# Swaps in a minibinder against a Fido domain protein

Target, a Fido domain-containing protein from Lactobacillaceae (possibly one domain of it): MNEQAEESYLQQLLVDAKKSATEKSIELMYHLMCNQIFWDGNKRTATLIANKYMIDNGIGLINIPLDYWAEWNQLIADYYYDNDMCKLKEWTYKVGIQGIDTYQRK

Starting minibinder, 78 residues: SEAEEAREDFRKNMENMSQEVLKKLLMQLKRLKRVVRLLSRLSSKRPPSEESKQFNKMLMELLEEMMEEVEEAIKAAN

Backbone model:
Amino acid sequence: MNEQAEESYLQQLLVDAKKSATEKSIELMYHLMCNQIFWDGNKRTATLIANKYMIDNGIGLINIPLDYWAEWNQLIADYYYDNDMCKLKEWTYKVGIQGIDTYQRK
Amino acid sequence: SEAEEAREDFRKNMENMSQEVLKKLLMQLKRLKRVVRLLSRLSSKRPPSEESKQFNKMLMELLEEMMEEVEEAIKAAN
């Protein structure tokens, strides 16, 4: 993805009033995992960058414990296959969010 | 910490990368730095907290250190 297209994507994601900051952070994380160069490092760096957004908004952290990584990898592969992030996002929200502020209008 | 784990995984994976893959990795790291800067510019209208400033500093330093290591590895792979 070229730089202008990525900036446009981020602008559209971040200003979407229908999504919570937590949902935006999760979508950002999986966007950054696209076109992976290496397996585990790409997940860790994408998670760290999504957590910048989480911390900037004061809404907790994304942390997917290593015990869940096999399931995580399968759900990521499913998303890449069918281009449908819904199951992956729901799973991530359920399993990987710590200290979340669920009141979105803050 | 997660940053230390990310660096350790990065170094381990980098040891087995060809020069061509290392160049692609460098481009990806440059992309990630750009994204971090865009997030700072686009995502908040309020001044950042001290926690946000410290995390952003750590994240940018991590990405810069990873880029330096990749650049050195590219030179060594010649």

The site combines a hydrophobic patch (target L10, L14, L28, L32, L48, I49, I55) with acidic residues (E3, E6, E7, D56), basic R44 and K52, and a loop from C34 to D40. Binder helix 2 crosses the patch, helix 3 lies along target L48 to D56, and helix 1 passes target R44. All structures and outcomes here are computed predictions, not measurements.

## 1. Positions 2 and 39

The mutant with E to Y at position 2 and L to A at position 39 loses predicted affinity against the start. In helix 2, L39 reaches target L14, L28 and K52, while alanine reaches only K52. Y2 settles against target R44 and L48, which probably cannot repay the lost hydrophobic packing. The start remains the current lead.

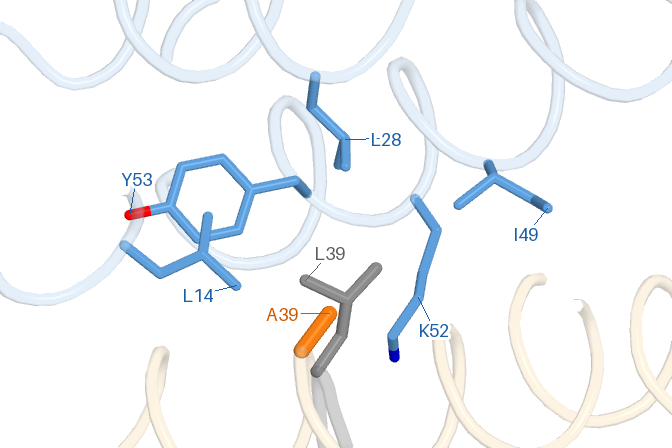
L to A at position 39, with the old side chain gray, the new one orange, and target L14, L28 and K52 blue. In every panel, a dashed line is a polar contact in that particular model; the text follows the consensus of the predictions, so the two can differ.

## 2. Positions 34 and 56

Note on R to Y at position 34 and N to L at position 56: predicted binding goes down. Y34 lies against target E3 and E6 but cannot keep arginine's salt bridge to E3. In helix 3, L56 touches target K52 without asparagine's hydrogen bond. Either polar loss could be responsible, and both swaps are dropped.

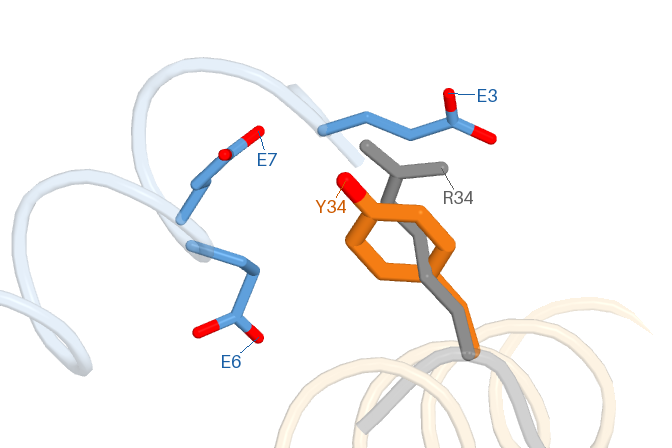
R to Y at position 34, with target E3, E6 and E7.

## 3. Positions 10 and 51

Changing F to M at position 10 and E to Y at position 51 helps predicted binding. In helix 3, Y51 keeps contact with target I55 and adds Y103, nonpolar surfaces that plausibly suit a ring better than a carboxylate. Neither residue at position 10 makes a lasting target contact here. Salt bridges also appear from binder E2 to target R44 and binder R34 to target E6, so the cause is uncertain. Both swaps enter the current lead.

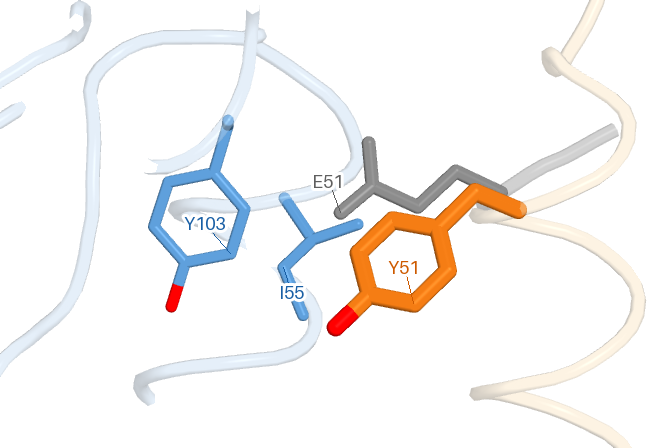
E to Y at position 51, with target I55 and Y103.

## 4. Positions 35 and 36

In the modelled complex, the mutant with V to T at position 35 and V to I at position 36 binds less favorably than the current lead. V35 sits against target E6, L10 and L32, which threonine only grazes, while I36 retains target I49 and K52. A hydroxyl facing leucines is the likelier problem, although binder R31 also loses its salt bridge to target E6. Both valines stay.

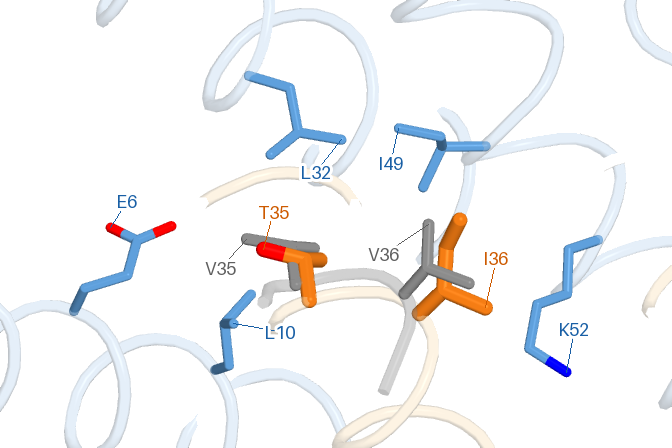
V to T at position 35 and V to I at position 36, with target L10, L32, I49 and K52.

## 5. Positions 13 and 55

The binder is modified through N to S at position 13 and F to Y at position 55, and its predicted affinity rises. In helix 1, N13 merely rests on target D40, whereas S13 hydrogen bonds to its side chain and backbone and touches target W39. Y55 preserves the ring's packing with target L48, N51, K52 and I55 and adds a hydrogen bond to the L48 backbone. Either swap may supply the gain, and both join the current lead.

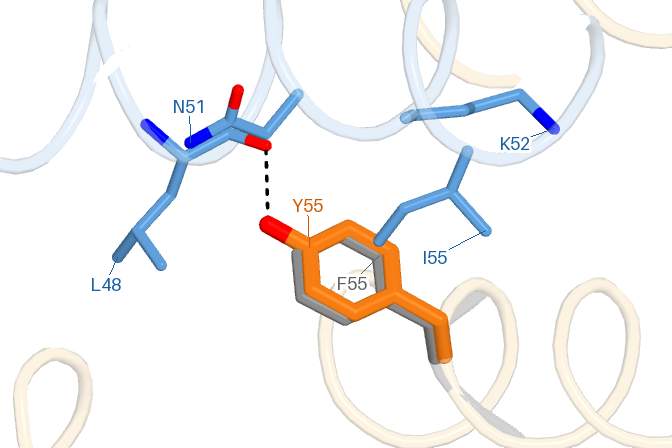
F to Y at position 55, with target L48, N51, K52 and I55.

## 6. Positions 32 and 55

The mutant with L to Y at position 32 and Y to R at position 55 is predicted to lose affinity. Y32 keeps leucine's packing and adds hydrogen bonds to target N35, N42 and the target L32 backbone. R55, however, retains only target I55. Losing the broad aromatic contact at position 55 may outweigh the new bonds. Neither swap is kept.

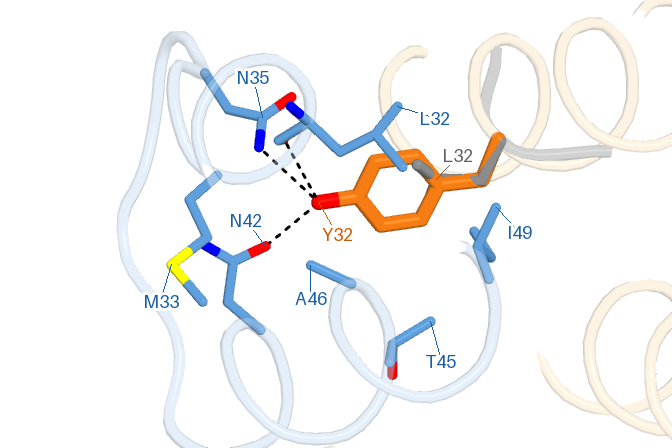
L to Y at position 32, with target L32, N35, N42, T45 and I49.

## 7. Positions 6 and 13

Note on A to W at position 6 and S to Q at position 13: computed binding goes down. W6 covers target R44, T45 and L48, which alanine hardly reaches. Q13 still touches target D40 but gives up serine's hydrogen bonds and its contact with target W39, suggesting that this loop prefers a small polar partner. The current lead stands.

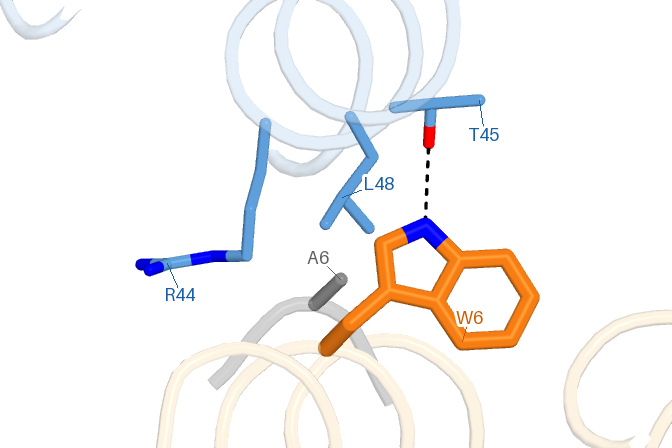
A to W at position 6, with target R44, T45 and L48.

## 8. Positions 10 and 28

Changing M to W at position 10 and Q to L at position 28 hurts predicted binding. M10 touches target W39 in the current lead, while W10 instead engages target G41, N42 and T45. Binder L28 lacks glutamine's hydrogen bond to the target L32 backbone, and binder S13 loses its hold on target W39 and D40. A disturbed fit around the loop seems likely, and both swaps are dropped.

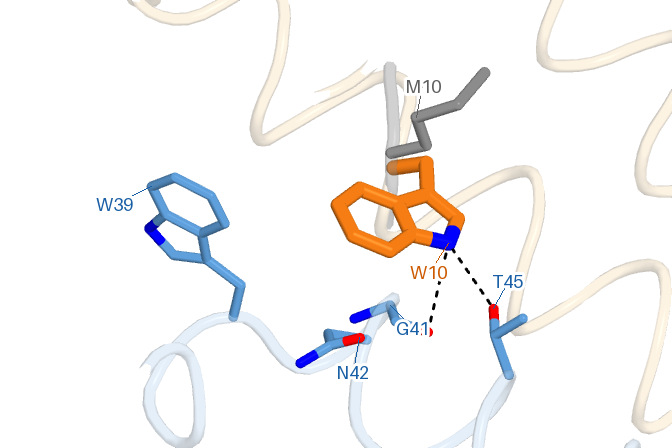
M to W at position 10, with target W39, G41, N42 and T45.

## 9. Positions 42 and 63

In the modelled complex, the mutant with L to R at position 42 and L to A at position 63 binds less favorably than the current lead. Late in helix 2, L42 covers target L10, Q11 and L14, but arginine keeps only L14. A63 loses a faint contact with target T45 and I49. Charge on the hydrophobic patch or thinner packing at position 63 could explain the decline. Both leucines stay.

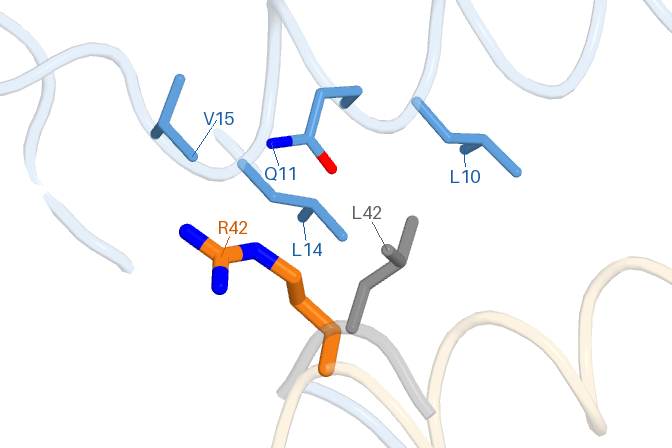
L to R at position 42, with target L10, Q11 and L14.

## 10. Positions 52 and 63

With S to M at position 52 and L to K at position 63, the binder's predicted affinity falls sharply. In the current lead, S52 hydrogen bonds to target D56 and L63 skims target T45 and I49. The mutant cannot be placed reliably on the target, so its contacts offer no explanation. Crowding at position 52 or a buried charge at 63 are only guesses. The mutant is discarded.

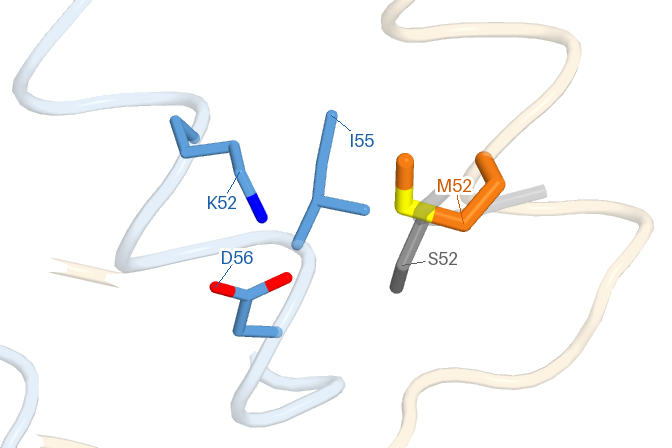
S to M at position 52, with target K52, I55 and D56.

## 11. Positions 2 and 43

The mutant with E to Q at position 2 and S to F at position 43 roughly keeps its predicted affinity. Q2 replaces a salt bridge to target R44 with a hydrogen bond. F43 reaches target Y53, D56 and N57, where serine has no stable contact, but binder L39 slips off target L14. Gains and losses may cancel, and the current lead is unchanged.

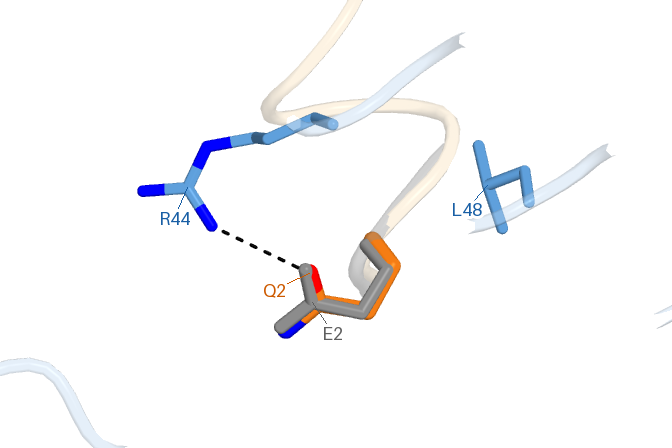
E to Q at position 2, with target R44 and L48.

## 12. Positions 28 and 63

Note on Q to K at position 28 and L to F at position 63: predicted binding stays about level. K28, also long and polar, reproduces glutamine's contacts with target N35 and the target L32 backbone. F63 sits more firmly on target T45 and I49, but binder L32 loses T45 and binder R31 loses target L32, perhaps offsetting that gain. Neither swap is adopted.

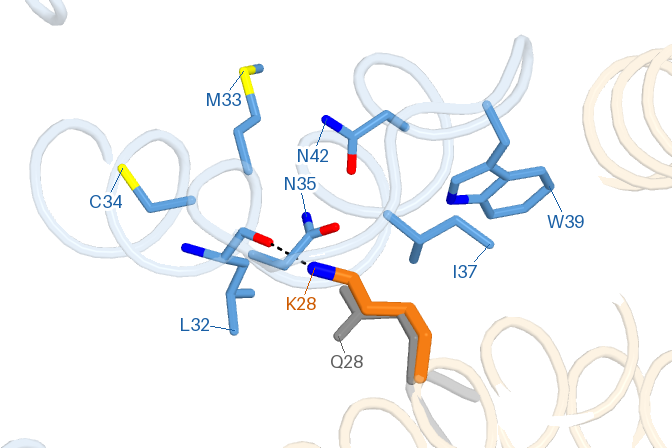
Q to K at position 28, with target L32 and N35.

## 13. Positions 3 and 32

Changing A to M at position 3 and L to V at position 32 is about neutral for predicted binding. M3 turns a glancing contact with target L48 into packing. The shorter V32 keeps target I49 but loses target L32 and T45. Either position 32 tolerates a smaller hydrophobic residue or M3 compensates. The current lead stands.

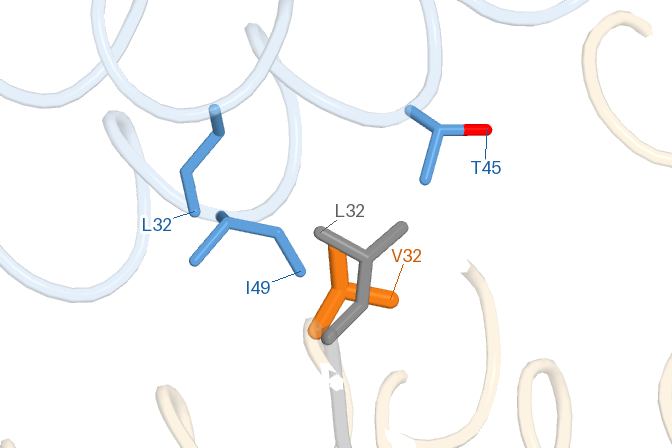
L to V at position 32, with target L32, T45 and I49.

## 14. Positions 31 and 52

In the modelled complex, the mutant with R to G at position 31 and S to A at position 52 binds less favorably than the current lead. R31 forms a salt bridge with target E6 and hydrogen bonds to the backbone of target H31, L32 and C34. Glycine removes this network and may loosen helix 2, while A52 forfeits the hydrogen bond to target D56. Both losses could contribute, and neither swap is kept.

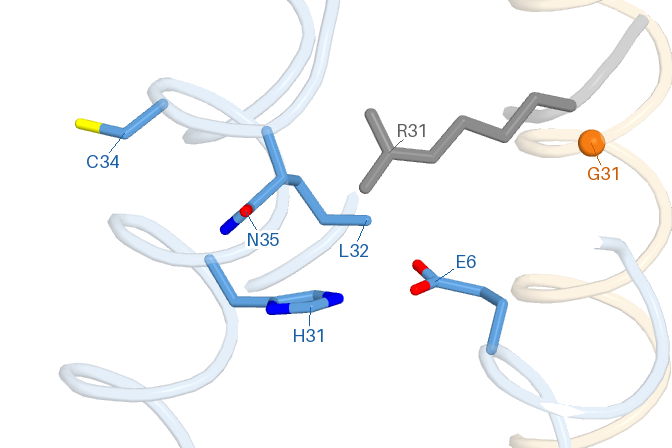
R to G at position 31, with target E6, H31, L32 and C34.

## 15. Positions 34 and 59

The binder is modified through R to N at position 34 and L to W at position 59, and its predicted affinity falls steeply. N34 cannot form arginine's salt bridge to target E3. W59 keeps target L48 and I49, bonds to the L48 backbone and trades target K52 for T45. Meanwhile binder Y55 loses packing with target L48, and binder L32 with target T45. The large ring may crowd these neighbors, compounding the lost charge pair. Both swaps are dropped.

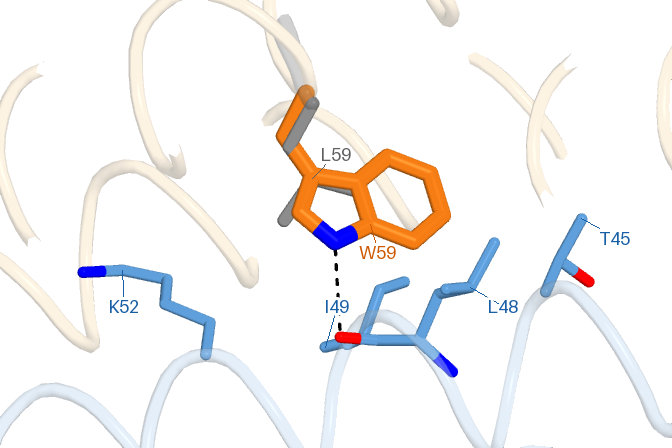
L to W at position 59, with target T45, L48, I49 and K52.

## 16. Positions 5 and 43

The mutant with E to K at position 5 and S to D at position 43 keeps about the same predicted affinity. K5 rests on target R44 as glutamate does, but brings like charges together. D43 gains contact with target Y53 and a hydrogen bond to target N57. These effects may be small or offsetting, and neither swap is adopted.

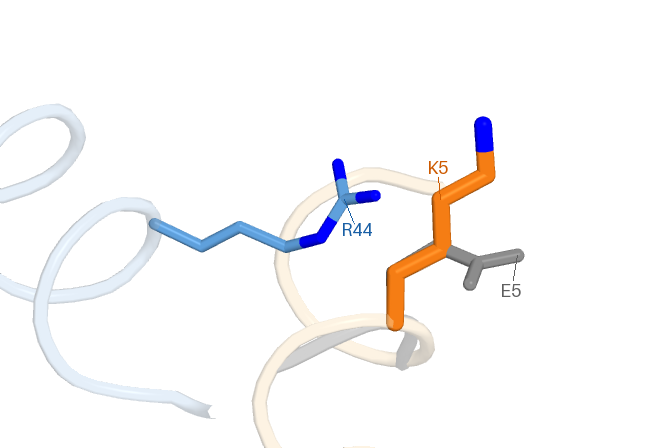
E to K at position 5, with target R44.

## The final design and what the target favors

The best design is mutant 5, predicted to bind far better than the start. It carries F to M at position 10, N to S at position 13, E to Y at position 51 and F to Y at position 55.

Final sequence: SEAEEAREDMRKSMENMSQEVLKKLLMQLKRLKRVVRLLSRLSSKRPPSEYSKQYNKMLMELLEEMMEEVEEAIKAAN

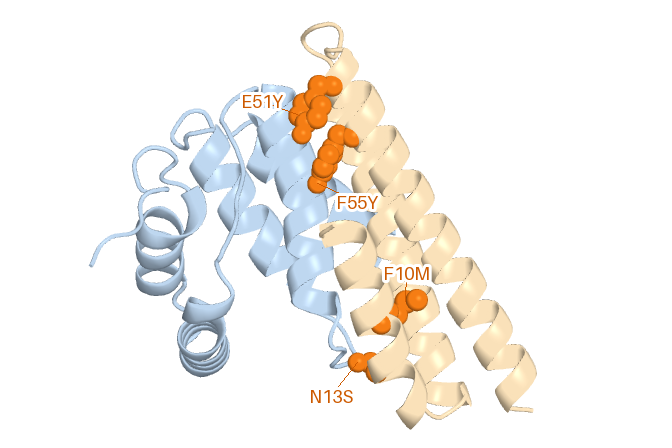
The whole final complex, with the target pale blue, the binder pale orange and the side chains that differ from the start as orange spheres.

Because the swaps come in pairs, preferences at single positions are inferences. On helix 2, the predictions favor aliphatic side chains at binder positions 32, 35, 39 and 42 against the hydrophobic patch. Beside them, they favor arginines at 31 and 34 for target E6 and E3, and a long hydrogen bond donor, Q or K, at 28.

On helix 3, they favor tyrosines at 51 and 55, leucine at 59, and the small polar S52 and N56 for target D56 and K52. On helix 1, M10 and S13 suit the target loop at W39 and D40. Binder positions 5 and 43 appear more permissive.

The predictions disfavor mutants that shrink binder L39, put polarity or charge at 35, 42 or 63, remove the ring at 55, or strip the arginines at 31 and 34. Tryptophan at 6, 10 or 59 makes new contacts but appears only in mutants with weaker predicted binding. Overall, the predictions favor adding a hydrogen bond or modest packing while the central contacts stay in place.